# Mutations in a minibinder against ribosomal protein uS9

The target is the bacterial small ribosomal subunit protein uS9: MDDRTYATGRRKEAIAKVWIRPGQGEIIVNNKEMGAYFNRKTAEMVVRQPMVLTETLTSVDIKATVLGGGLSGQAGALRLGISKALMFSNPDFRAPLKKAGFLTRDSRKVERKKYGRPGARKRFQFSKR

The starting design is a 63-residue minibinder: QKKRFLERKTIDVKGLSEEEKKKKIQEVVKKAKEFAKKNNYFVQILIIEDEEEVVIYIYFEEQ

Computed backbone of the complex, before any changes:
């Protein structure tokens, strides 16, 4: 019953409560399938990022509740919450999640990347359809 | 039920120039996008690089 790992994330005024467990890749947000909840591909992509990076997208189930802010802020809060939960469930995920910047509430830490430091340069790229 | 799958490509870039590294990354990205277009998949790509390797995480989802 309690095989879930819990964490929270915040972004602007948004708060996400996240429970993850081993599973088949189901993502439920506020009792809806994630795509149905957000209905915006860009928000869905943000939420997916930590699981794509850790290669867990098809092997964990996620249940989350999100409150406050707009959908963009909620997606960011959810990404942080998922990243924390993944790190708690498997400490080996901490390094890649931190390196990608998914464990910080404020993505403005990205400004340090501009100086292109050895072994720490990271880029994110995706295509939208 | 939509088909969804993940791929990971690792490129050894130790000793390569920035131009050579960029070209190798672009070839992997181009192939991933072409595969997605051919099969009508959505594709999301994450690129994490340092001085020794580039790891490219690719997610495909049936549309």
């Amino acid at each position: 019953m309690d095989d879930r790992t819990y964490a929270t994330g915040r972004r602007k005024e948004a708060i996400a409560k996240v429970w993850i467990r081993p599973g088949q890749g189901e993502i439920i947000v506020n009792n809806k399938e994630m795509g149905a909840y957000f209905n915006r591909k860009t928000a869905e992509m943000v939420v997916r990022q930590p699981m794509v990076l850790t290669e867990t997208l098809t092997s964990v189930d996620i249940k989350a509740t999100v409150l406050g802010g707009g959908l963009s802020g909620q997606a960011g809060a959810l990404r942080l919450g998922i990243s924390k939960a993944l790190m708690f469930s498997n400490p080996d995920f901490r390094a890649p999640l931190k390196k990608a910047g998914f464990l910080t509430r404020d993505s403005r830490k990205v400004e340090r990347k501009k100086y292109g430091r050895p072994g720490a340069r990271k880029r994110f790229q995706f295509s939208k359809r | 039920q939509k088909k969804r799958f993940l791929e990971r490509k690792t490129i050894d870039v130790k000793g390569l120039s920035e131009e050579e590294k960029k070209k190798k990354i672009q070839e992997v990205v181009k192939k991933a996008k072409e595969f997605a277009k051919k099969n009508n998949y959505f594709v999301q790509i994450l690129i994490i690089e340092d001085e020794e390797e580039v790891v490219i995480y690719i997610y495909f989802e049936e549309q």

In the starting model, the binder's second strand pairs with target residues Arg121 to Ser127, and its sheet rests against a target helix bearing Met45, Val52 and Leu53. Every structure and binding effect described here is computed, not measured. Each mutant is built on the best design so far, and mutated residues are always the binder's.

## Glutamine in place of Ile25, tyrosine in place of Gln63

Helix residue Ile25 grazes target Arg123, and terminal Gln63 grazes target Arg129. The pair is predicted to weaken binding. No reliable pose emerges, and such marginal contacts do not explain why.

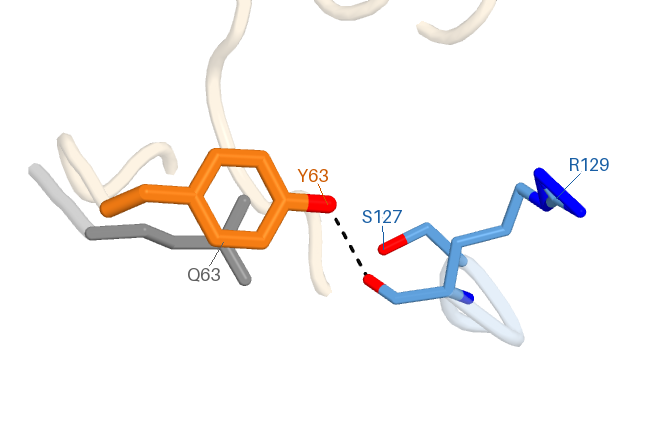
Tyrosine (orange) in place of Gln63 (gray), near target Ser127 and Arg129 (blue). The close-ups each come from a single predicted structure, whose polar contacts are dashed; the description keeps to bonds found in a majority of the models.

## Isoleucine in place of Phe42

Phe42 opens the second strand and lies against target Met45. This mutant comes out behind in the prediction. Its placement is uncertain, and the smaller side chain may cover Met45 less well in this setting.

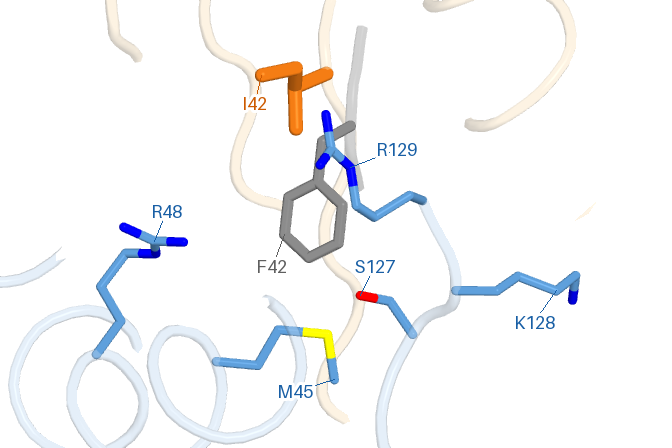
Isoleucine in place of Phe42, near target Met45 and Ser127.

## Threonine in place of Ile47

Ile47 forms a backbone hydrogen bond with target Arg123. Predicted binding is reduced, with no dependable pose. Threonine could make the same bond, which suggests that the side chain matters too.

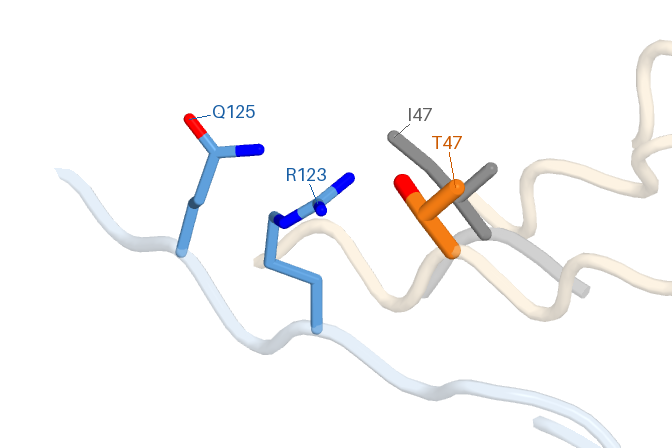
Threonine in place of Ile47, near target Arg123 and Gln125.

## Methionine in place of Gln44

Gln44, in the second strand, rests on target Met45 and hydrogen-bonds to its backbone and to target Arg48. The mutation is predicted to strengthen binding greatly and is kept. Met44 packs against target Met45, Gln49 and Val52, so a flexible nonpolar chain appears to suit this helix face better than an amide. Elsewhere, binder Arg4 moves from target Gly25 to Arg48, and binder Phe42 reaches target Lys41.

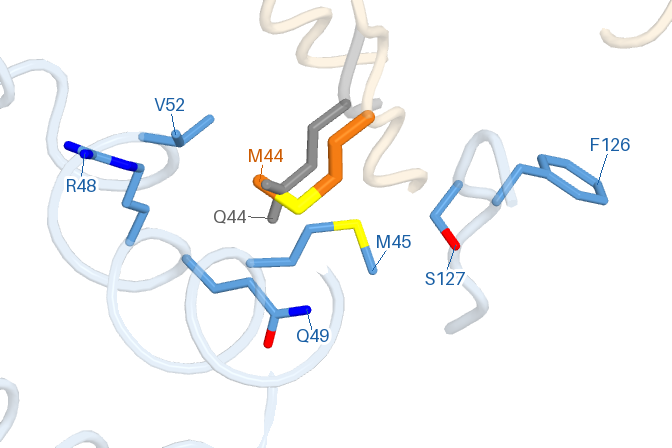
Methionine in place of Gln44, near target Met45, Gln49 and Val52.

## Alanine in place of both Leu46 and Glu51

Leu46, midway along the second strand, contacts target Gln49 and Val52, while loop residue Glu51 only brushes target Pro118. The mutant falls far behind in the prediction and has no clear pose. Lost leucine packing is a plausible cause, though neither mutation is tested alone.

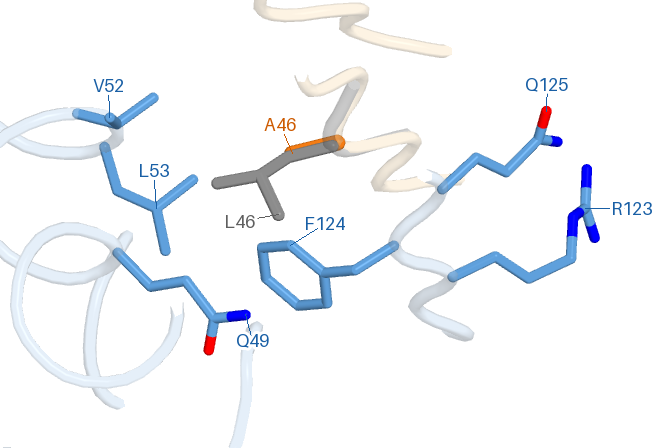
Alanine in place of Leu46, near target Gln49 and Val52.

## Proline in place of Asp50

Asp50, in the loop after the second strand, forms a salt bridge with target Lys99. Proline is predicted to weaken binding. It hardly reaches target Ala120, and packing is lost between binder Ile48 and Lys99, and between binder Arg4 and target Arg48. The missing charge or a stiffer loop may be responsible.

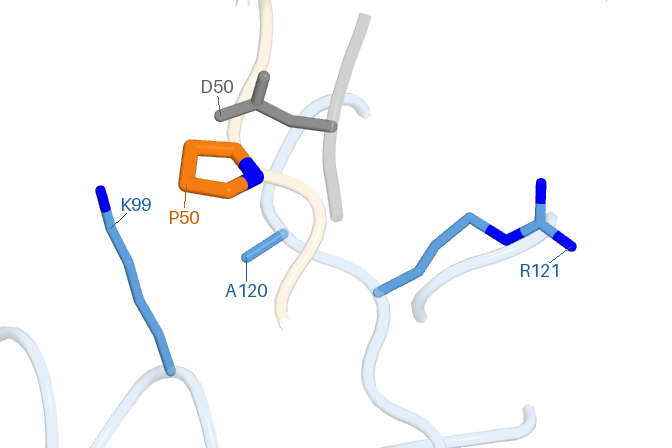
Proline in place of Asp50, near target Lys99 and Ala120.

## Threonine in place of Leu46, glutamine in place of Glu49

Leu46 sits against target Gln49 and Val52, and Glu49 at this stage only skims target Arg121. Predicted binding is sharply reduced, leaving no trustworthy pose. A small polar residue at a packing position, the loss of an acid near arginines, or both could account for this.

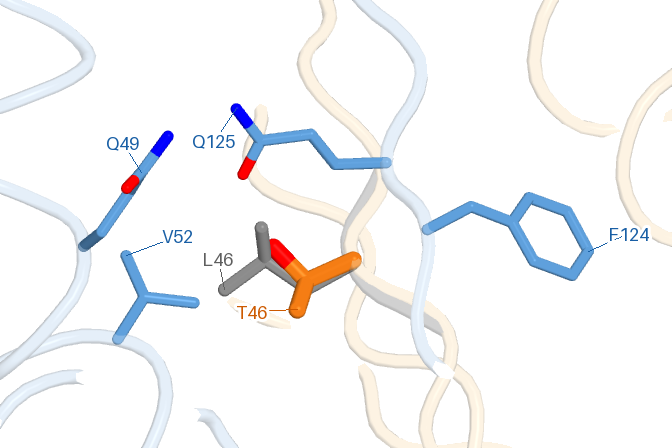
Threonine in place of Leu46, overlaid on the earlier pose near target Gln49 and Val52.

## Valine in place of Met44

Met44 spans target Met45, Gln49 and Val52. Valine comes out far behind in the prediction. The binder cannot be placed reliably, probably because a short, branched side chain lacks methionine's reach.

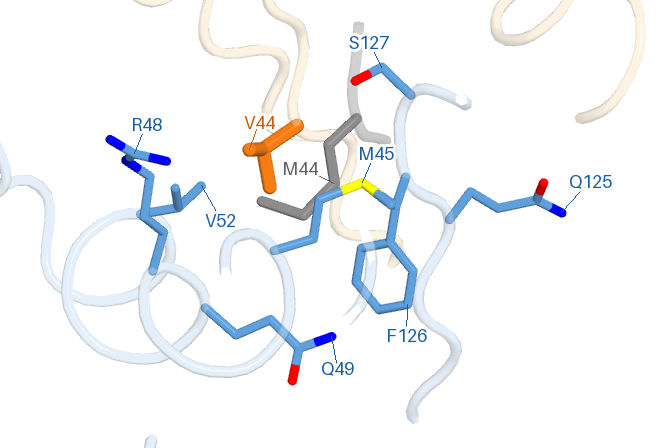
Valine in place of Met44, near target Met45, Gln49 and Val52.

## Isoleucine in place of Leu46

Leu46 touches target Gln49 and Val52. Predicted binding is improved, and the mutation is carried forward. Ile46 retains both contacts and adds target Leu53 and Phe124. Its size is the same, so the gain likely comes from its branching, which favors strands and here bridges the target's helix and strand.

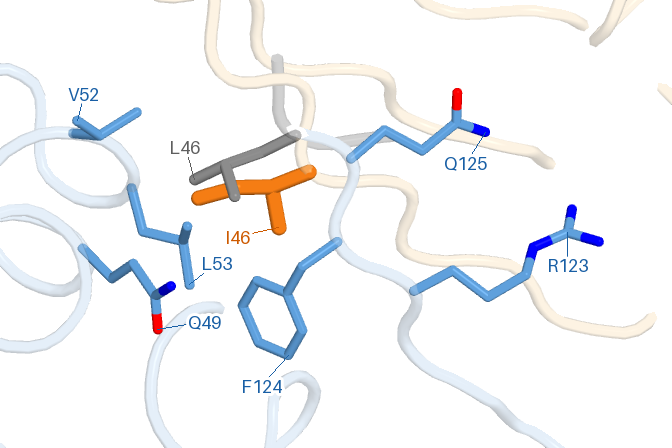
Isoleucine in place of Leu46, near target Leu53 and Phe124.

## Tyrosine in place of Ile47

Ile47 now packs against target Arg123 as well as pairing with its backbone. The mutation is predicted to weaken binding. Tyr47 keeps the packing but loses the hydrogen bond, and binder Ile46 loses target Leu53. The bulky ring may disturb the strand pairing.

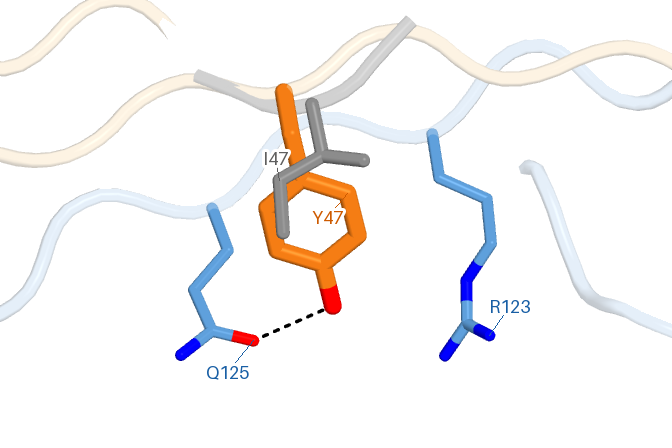
Tyrosine in place of Ile47, near target Arg123 and Gln125.

## Glutamate in place of Arg4

Arg4, in the first strand, lies close to the like charge of target Arg48. The charge reversal comes out behind in the prediction. Glu4 makes only glancing contact with target Arg48 and Thr58, and may be too short to form a salt bridge.

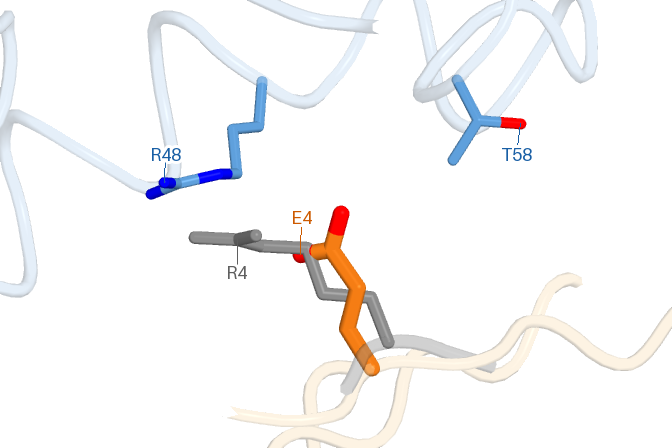
Glutamate in place of Arg4, near target Arg48 and Thr58.

## Alanine in place of Leu6, isoleucine in place of Phe42

Leu6, in the first strand, contacts target Val52 and Glu55, while Phe42 contacts target Lys41, Met45, Phe126 and Ser127. Together the mutations are predicted to strengthen binding, and both are kept.

Ala6 scarcely meets the target, and Ile42 retains only Lys41 and Phe126. Binder Val43 loses some contact with Ser127, and binder Met44 loses Phe126. These thinner contacts do not explain the gain. Ile42 alone was unfavorable in the starting design, so Ala6 or the intervening mutations may make the difference.

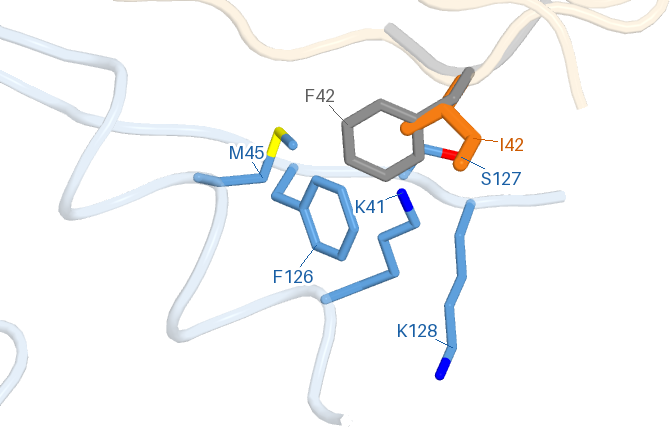
Isoleucine in place of Phe42, near target Lys41 and Phe126.

## Valine in place of Ile45, asparagine in place of Glu49

Ile45 pairs with the backbone of target Gln125. Glu49 pairs with target Arg121 and forms salt bridges with it and Arg123. Predicted binding is about unchanged, and the mutations are dropped. The pose shifts, neither new residue holds a steady contact, and the binder's helix loses its links to Arg121 and Gln125. New packing of binder Ile48 against target Leu53 may compensate.

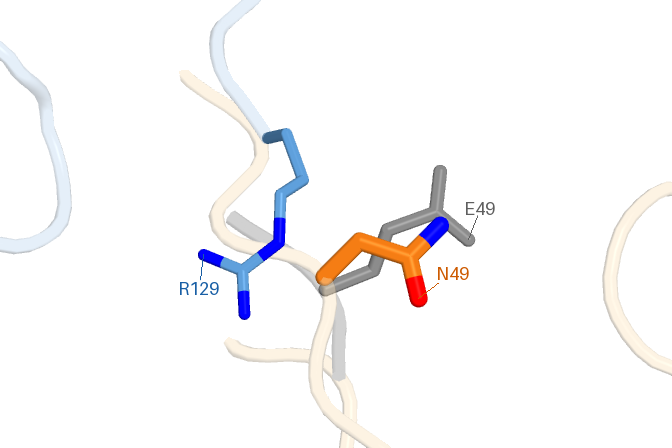
Asparagine in place of Glu49, with the old binder overlaid on the new pose and target Arg129 drawn.

## Valine in place of Ala6, aspartate in place of Gln63

Ala6 lightly touches target Val52 and Leu57, as Gln63 does target Lys128 and Arg129. The mutant comes out roughly level in the prediction and is not kept. Val6 packs against Val52 and Leu57, and Asp63 forms a salt bridge with Arg129, but these peripheral contacts seem to add little.

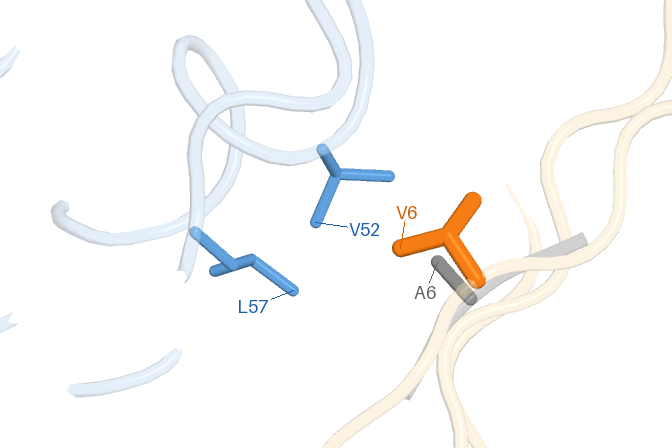
Valine in place of Ala6, near target Val52 and Leu57.

## Valine in place of Ile46

Ile46 nestles among target Gln49, Leu53 and Phe124. Predicted binding is greatly reduced, and the pose becomes uncertain. Valine has the same branching but one carbon fewer, which suggests that this site needs volume as well as shape.

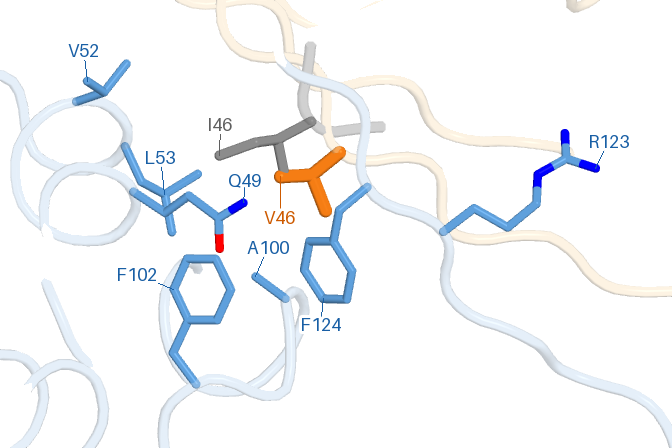
Valine in place of Ile46, near target Gln49, Leu53 and Phe124.

## Glutamate in place of Met44

In the best design so far, Met44 lies against target Met45 and Gln49. Glutamate is predicted to weaken binding severely, and gives no settled pose. Burying a charge is probably costly, consistent with glutamine also trailing methionine here.

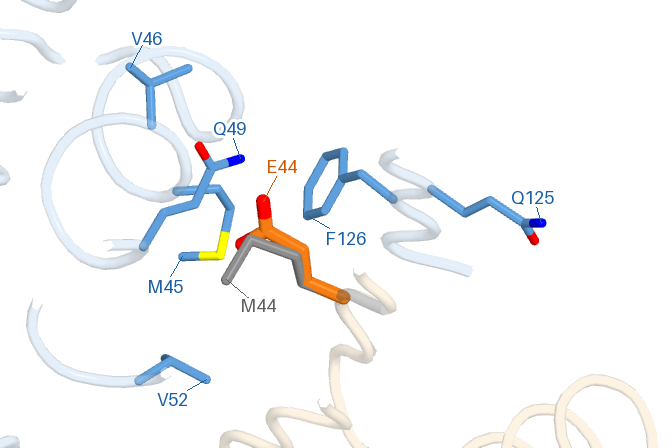
Glutamate in place of Met44, overlaid on the earlier pose near target Met45 and Gln49.

## Aspartate in place of Glu49

Glu49 ends the second strand, with salt bridges to target Arg121 and Arg123. Predicted binding is essentially unchanged, so glutamate stays. Asp49 preserves the backbone bond, packing and salt bridge with Arg121, implying that the bridge to Arg123 is dispensable.

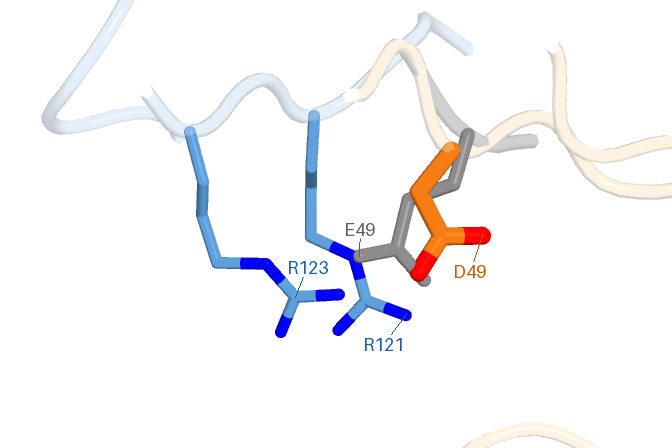
Aspartate in place of Glu49, near target Arg121 and Arg123.

## Tyrosine in place of Glu61

Glu61, in the third strand, forms a salt bridge with target Lys41 and lies near target Glu44. This mutant comes out far behind in the prediction, without a credible pose. The lost bridge or crowding by the ring could be the cause.

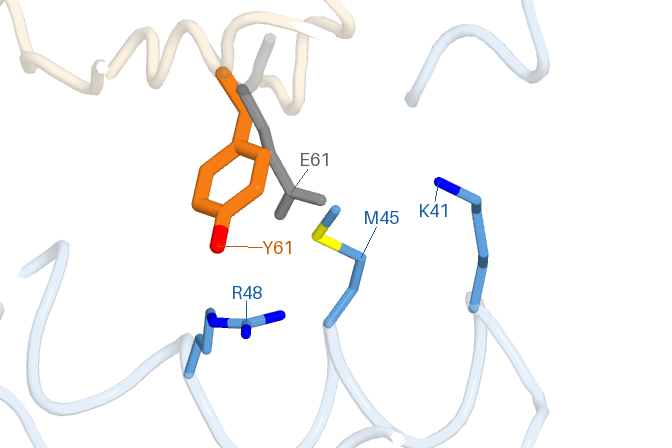
Tyrosine in place of Glu61, near target Lys41, Met45 and Arg48.

## The final design and what the target favors

The best design overall carries Ala6, Ile42, Met44 and Ile46, and is predicted to bind far better than the start, with a confidently modelled interface: QKKRFAERKTIDVKGLSEEEKKKKIQEVVKKAKEFAKKNNYIVMIIIIEDEEEVVIYIYFEEQ

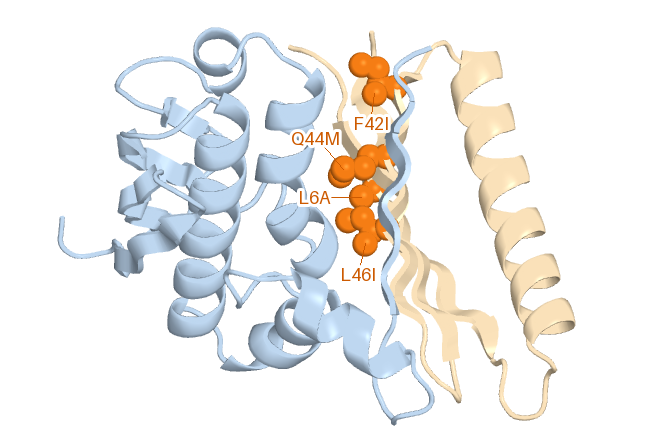
The final complex, with the target pale blue, the binder pale orange and the mutated side chains as orange spheres.

The predictions favor a binder strand whose residues 43, 45, 47 and 49 pair with the backbone of target Ser127, Gln125, Arg123 and Arg121. Between them, nonpolar side chains carry the packing: long, flexible methionine at 44 against the target helix, and isoleucine at 46 against target Leu53 and Phe124. At binder position 47, isoleucine is preferred to threonine or tyrosine.

Around this core, the predictions favor keeping binder Arg4, along with acids at 50 and 61 facing target Lys99 and Lys41. Binder position 49 is more tolerant, and Ala6 and Ile42 are supported only as a pair. The changes to avoid are smaller or polar side chains at 44 and 46, proline at 50 and tyrosine at 61.